Side-chain changes in a minibinder against a Hymenobacter cupin

The target is a cupin domain-containing protein from Hymenobacter.

Target sequence: MNSDSSSEPGQPSFVPDAQAAWETTGPGVRRKVLAHGPDLMLTRVAFETGGVGARHNHPHAQLSYVESGVFAYTIADETQTLHAGDSCYVPPLAWHGVECLEAGVLVDAFTPRRDDFL

Starting design, a 64-residue minibinder: MSEKEKKKQKEIARLKRRIKMVLEFIEELKEEIKKTGDPKDIRKYIKASKEALDFYKELLEALQ

This is the structural model for those sequences.
């Protein structure tokens, strides 16, 4: 249920994970928008093994944290394998992509908010 | 110039470069829409990118 005590276009400060809905964003890839405000957004992105986050760029700075699984993460021309607990920083407009090597979840934070996810 | 002021000027320069890059990115998206008629709804990326641009401009203004 996306209704809450606020009748305004803002978002609630507290977002229980179970209440956020998964959205398929590609084969083997689902995203869940968690807490956010105008200047910051948190998401979880679940990947099946072999799932691909296609290379792209955007003006928003991004952090990715590996909640679980194993990912080949490419930023510009450098690829690194990231395991649970690892993280990376994607500067504004840097090209980046990811391939899931072992099924898992990335926690992605953006500043400012990705309004295109809403 | 103090070390604090040097860091502030460095951040100002970073923000100005970022703003220029986002402006260029937005123009590239506009040209793509004009060329293709926007079958993939790229125009929503323009709106989101303009919101990000405004955010960076406000940060820059606060430093100056």
């Amino acid at each position: 249920m996306n209704s809450d005590s606020s009748s305004e276009p803002g978002q609630p400060s507290f977002v229980p994970d179970a209440q956020a809905a998964w959205e398929t964003t590609g084969p083997g890839v689902r995203r869940k928008v968690l807490a956010h405000g105008p200047d910051l957004m948190l998401t979880r992105v679940a990947f099946e093994t072999g799932g691909v986050g296609a290379r792209h760029n955007h003006p928003h700075a991004q952090l990715s944290y590996v909640e679980s699984g194993v990912f080949a993460y490419t930023i510009a021309d450098e690829t690194q394998t990231l395991h649970a607990g690892d993280s990376c920083y994607v500067p504004p407009l840097a090209w980046h992509g990811v391939e899931c090597l072992e099924a898992g979840v990335l926690v992605d934070a953006f500043t400012p908010r990705r309004d295109d996810f809403l | 110039m103090s070390e604090k002021e040097k860091k502030k000027q460095k951040e100002i320069a970073r923000l100005k470069r970022r703003i220029k890059m986002v402006l260029e990115f937005i123009e590239e998206l506009k040209e793509e829409i004009k060329k293709t008629g926007d079958p993939k709804d790229i125009r929503k990326y323009i709106k989101a990118s303009k919101e990000a641009l405004d955010f960076y401009k406000e940060l820059l203004e606060a430093l100056q």

All structures here are computed, and every statement about binding rests on a prediction of the interface, not a measurement.

The binder lays two helices against the target. On helix 1, Arg18 rests on target Pro92, while Met21, Val22 and Phe25 cover a patch formed by target Pro59 and Leu93. On helix 2, Tyr45, Ala48 and Glu51 face the target's acidic pair, Asp115 and Asp116. Binder Ala52, Phe55 and Tyr56 gather around target Pro112, and Tyr56 also hydrogen-bonds to the backbone of target Pro59.

1. M21R/A48F changes Met21, which touches target Leu93, and Ala48, which sits against target Asp115 and Asp116. The pair is expected to reduce affinity. No reliable binding pose emerges, and either a charge beside leucine or a bulky ring against the aspartates could be responsible.

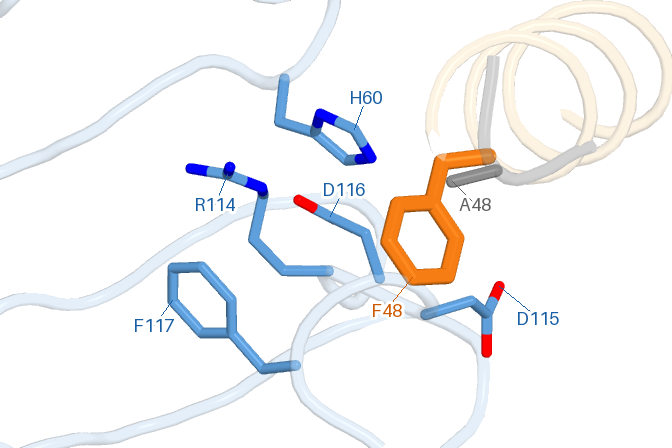
A48F is overlaid on the earlier pose near target Asp115 and Asp116, with the old side chain gray, the new one orange and target residues blue. Dashes in these pictures mark polar contacts in a single prediction; the discussion ignores those that don't recur across predictions.

2. F25Y/F55V alters two rings: Phe25, on target Pro59 and Leu93, and Phe55, on target Asp39 and Pro112. Affinity is expected to fall, and the binder's placement becomes uncertain. The added hydroxyl may suit a nonpolar patch poorly, or valine may be too short.

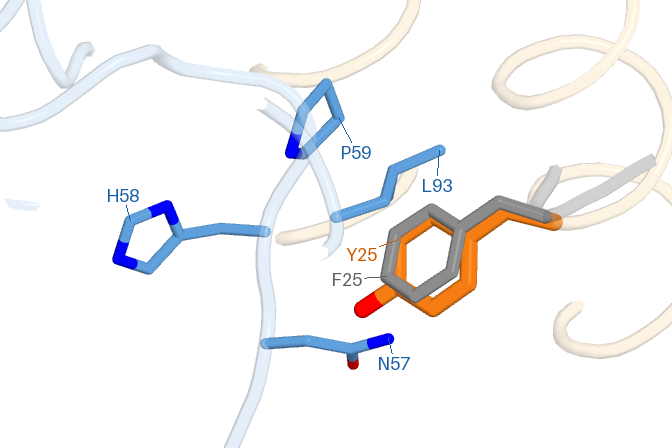
F25Y is overlaid on the earlier pose beside target Pro59 and Leu93.

3. R14K/A48F pairs a mutation at Arg14, which has no lasting target contact, with the ring in place of Ala48, beside target Asp115 and Asp116. This candidate is expected to reduce affinity and has no dependable pose. Sharing A48F with the first candidate suggests crowding, though neither isolates it.

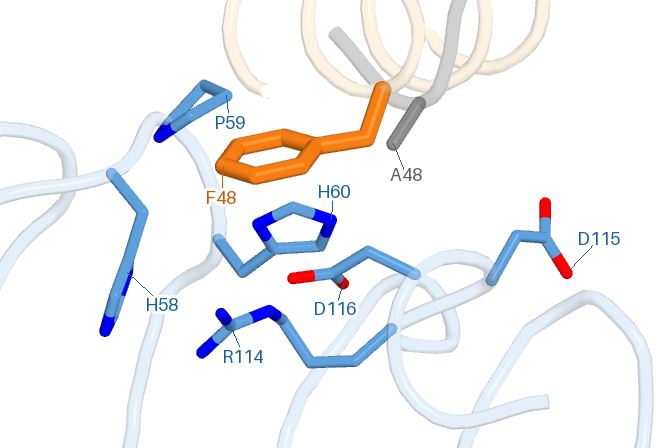
A48F is shown with target His60, Asp115 and Asp116.

4. R18E/F55D puts acids in place of Arg18, on target Pro92, and Phe55, on target Asp39 and Pro112. Reduced affinity is expected, with no clear docking. Repulsion from target Asp39 is plausible, as is poorer packing on either proline.

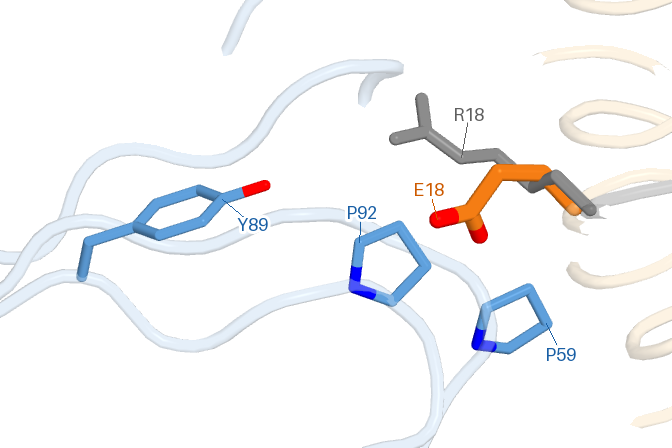
R18E is overlaid on the earlier pose near target Tyr89 and Pro92.

5. Y45S shrinks Tyr45, which lies against target Asp116. The mutation is expected to enhance affinity, and this candidate becomes the running best. Ser45 makes no persistent target contact, but binder Lys44 now meets Asp116. Removing the ring may let a positive side chain reach this acidic surface.

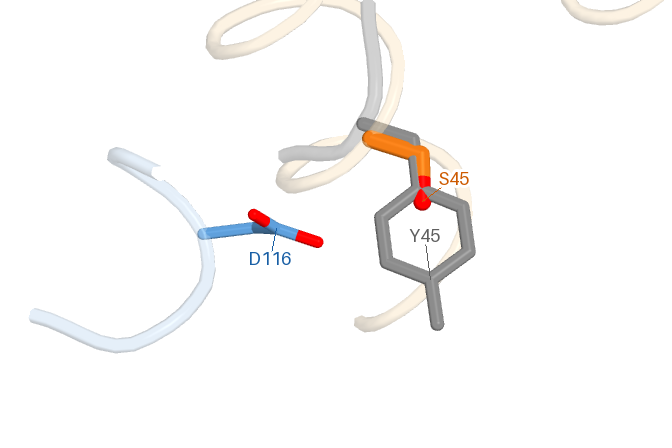
Y45S is shown beside target Asp116.

6. I33V trims Ile33, a helix 1 residue without a regular target partner. Expected affinity is essentially unchanged, so the mutation is not kept. Val33 also stays off the target, which probably explains why losing a methyl group matters little.

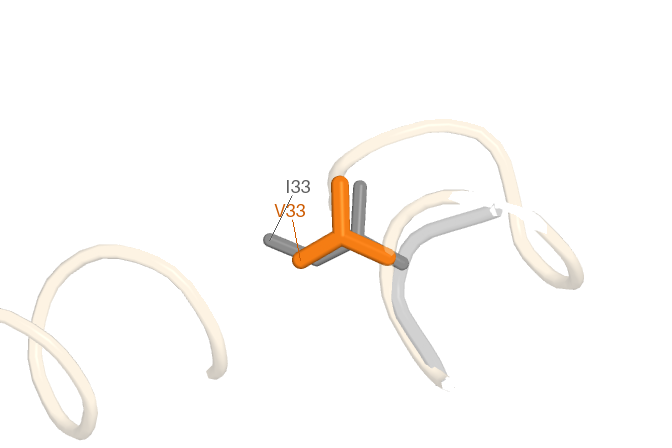
I33V is shown with no target residue close enough to draw.

7. R18K exchanges the arginine on target Pro92 for another positive residue. The swap is expected to reduce affinity. Lys18 only grazes the proline, suggesting that packing matters more here than retaining the charge.

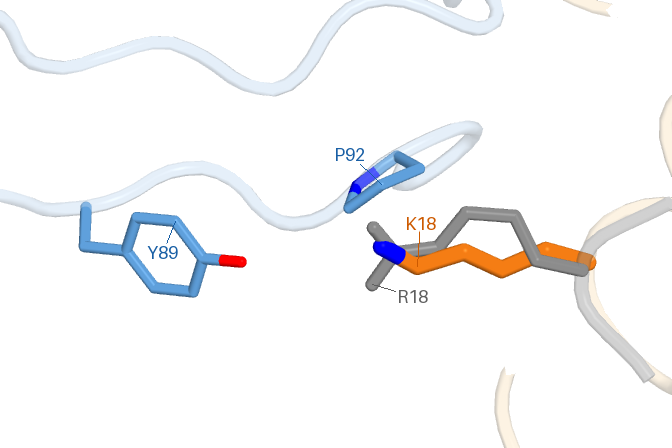
R18K is shown with target Tyr89 and Pro92.

8. V22T/E51D changes Val22, on target Pro59, and Glu51, which in the running best touches the like-charged target Asp115. The expected result is reduced affinity. Both contacts persist, and binder Ser49 and Ala52 gain contact with target Pro59, so the contacts alone do not explain the loss. A polar hydroxyl against proline is one possible cost.

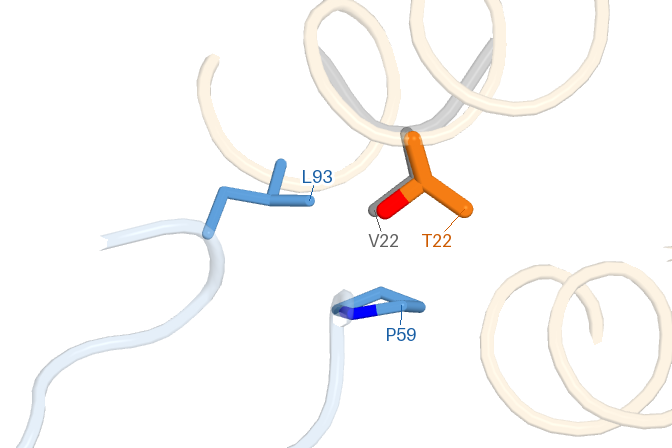
V22T is shown with target Pro59 and Leu93.

9. A52L enlarges Ala52, which nestles against target His60 and Pro112. It is expected to reduce affinity sharply. The binder no longer has a credible pose, probably because the space holding a methyl group cannot take leucine.

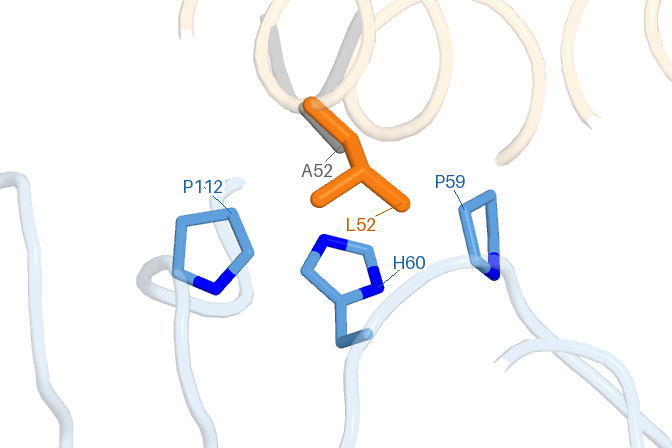
A52L is overlaid on the earlier pose near target His60 and Pro112.

10. A48Y replaces the alanine against target Asp115 and Asp116 with tyrosine. A large drop in affinity is expected, and the docking is unresolved. This single mutation strengthens the inference from both A48F candidates that the position lacks room for a ring.

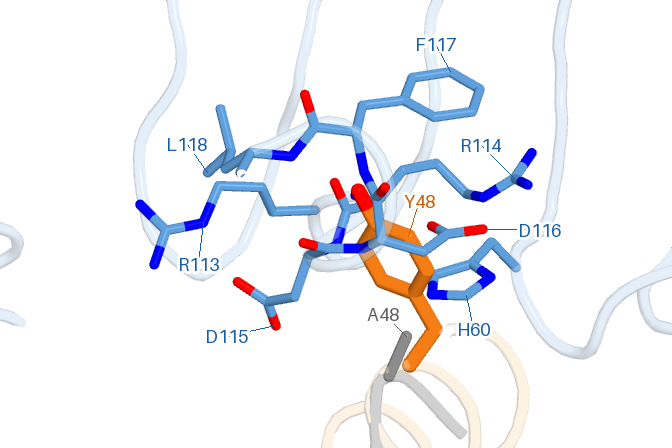
A48Y is overlaid on the earlier pose among target His60, Asp115 and Asp116.

11. L23E/I33V changes Leu23 and Ile33, neither of which consistently touches the target. Together they are expected to enhance affinity, and both join Y45S in the running best. The new residues also stay off the interface, so contacts offer no explanation. Since I33V alone is neutral, Glu23 or the combination probably matters, perhaps through the binder's own helices or overall charge.

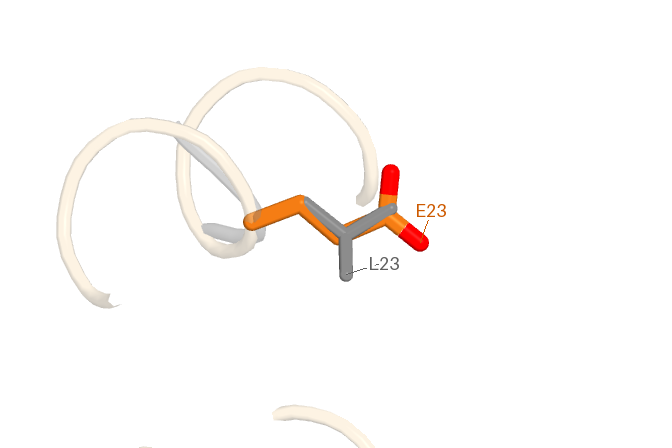
L23E is shown with no target residue within drawing range.

12. S49V mutates Ser49, which touches target Pro59 in the running best. Affinity is expected to fall steeply, and no trustworthy pose remains. Valine branches close to the backbone and may crowd the proline, though losing the serine hydroxyl could also contribute.

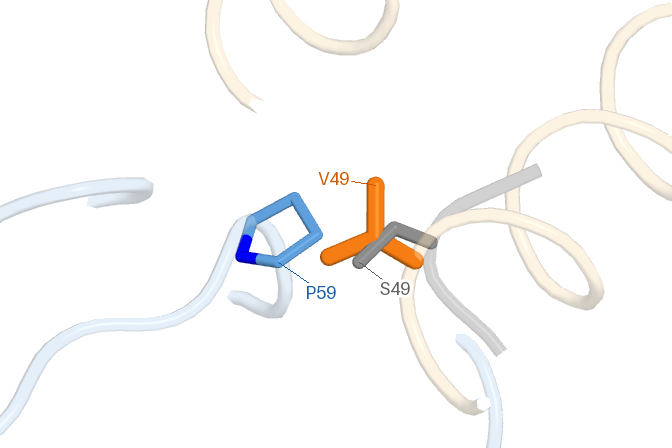
S49V is shown beside target Pro59.

13. F25Y/A52L alters Phe25, on target Pro59 and Leu93, along with Ala52, on target His60 and Pro112. The pair is expected to reduce affinity greatly and leaves the placement uncertain. A52L alone already carries a large penalty, so this says little about the tyrosine.

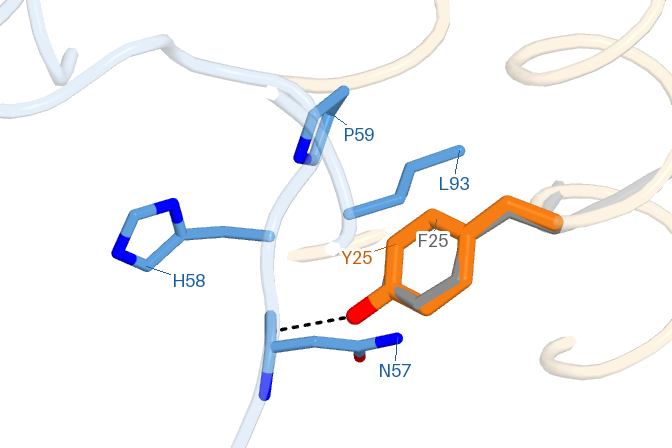
F25Y is shown with target His58, Pro59 and Leu93.

14. Y56L replaces the tyrosine that hydrogen-bonds to the backbone of target Pro59 and leans on target Pro112. Much lower affinity is expected, with no settled pose. Leucine has neither the hydroxyl nor the ring, so the binder likely loses an anchor.

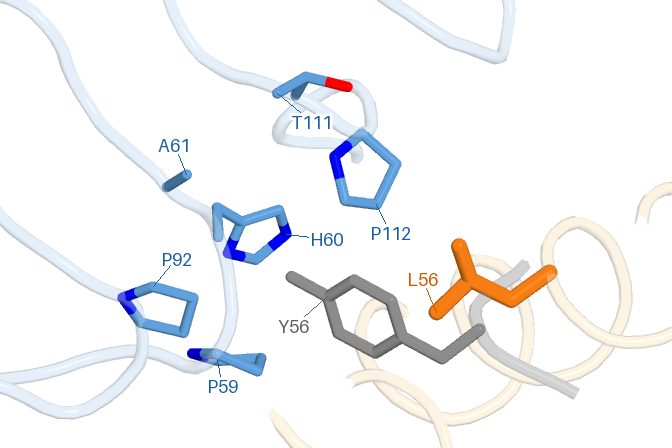
Y56L is shown among target Pro59, His60, Ala61 and Pro112.

15. F25M/E51D changes the ring on target Pro59 and Leu93 and shortens the acid beside target Asp115. This candidate is expected to reduce affinity severely and cannot be placed reliably. Flexible methionine may be a poor substitute for a flat ring, although the effect of E51D cannot be separated.

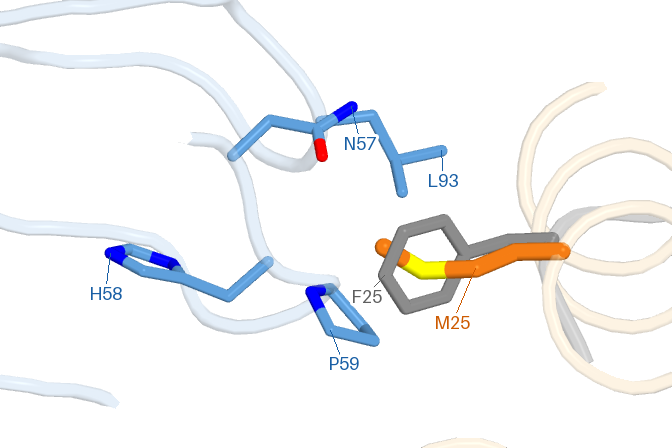
F25M is shown with target Asn57, Pro59 and Leu93.

16. F25V changes only Phe25, which spans target Pro59 and Leu93. Expected affinity falls by a wide margin, and no convincing pose appears. Valine is nonpolar too, so the ring's reach and shape probably matter as well as its hydrophobicity.

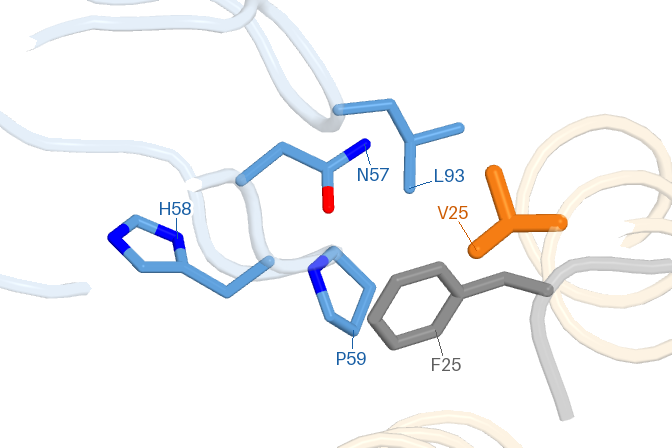
F25V is shown near target Pro59 and Leu93.

17. R18V puts a short, branched side chain in place of the arginine on target Pro92. It is expected to enhance affinity and is carried forward. Val18 keeps the proline contact, and a compact nonpolar group may suit that ring better than a long charged one. Elsewhere, binder Glu51 stops touching target Asp115, though it remains close, and binder Tyr56 loses contact with target Pro112 while keeping its hydrogen bond.

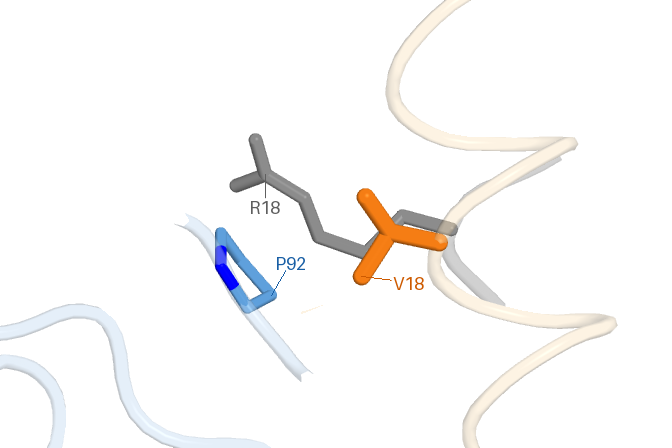
R18V is shown beside target Pro92.

The best design overall carries R18V/L23E/I33V/Y45S. Its interface is predicted with confidence, and its expected affinity is far higher than that of the start.

Final sequence: MSEKEKKKQKEIARLKRVIKMVEEFIEELKEEVKKTGDPKDIRKSIKASKEALDFYKELLEALQ

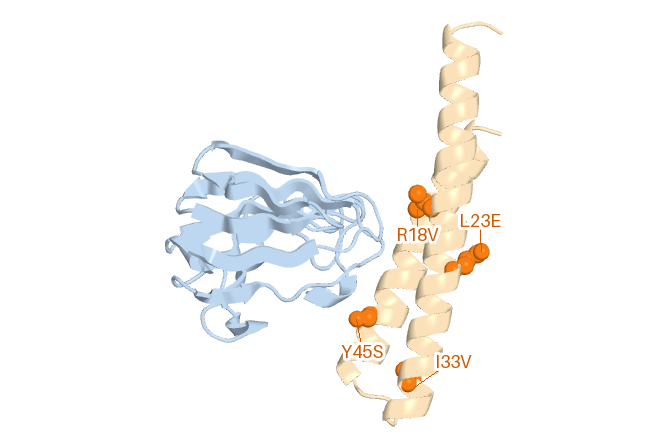
The final complex shows the target in pale blue and the binder in pale orange, with side chains that differ from the start as orange spheres.

Against this target, the predictions favor nonpolar cover for the loop prolines and neighboring leucine. On helix 1, that means Val18 on target Pro92, Met21 on target Leu93, Val22 on target Pro59, and especially the Phe25 ring bridging the last two. On helix 2, they favor Tyr56 for its hydrogen bond to the target backbone and Phe55 against target Asp39 and Pro112. Support for binder Met21, Val22 and Phe55 is less direct, since each is changed only in a pair.

The predictions also favor small side chains at binder positions 48, 49 and 52, and a small residue at 45, which appears to let Lys44 meet target Asp116. They disfavor added bulk at those three close-fitting positions, lysine at 18, and trading the ring at 25 or 56 for a smaller aliphatic side chain.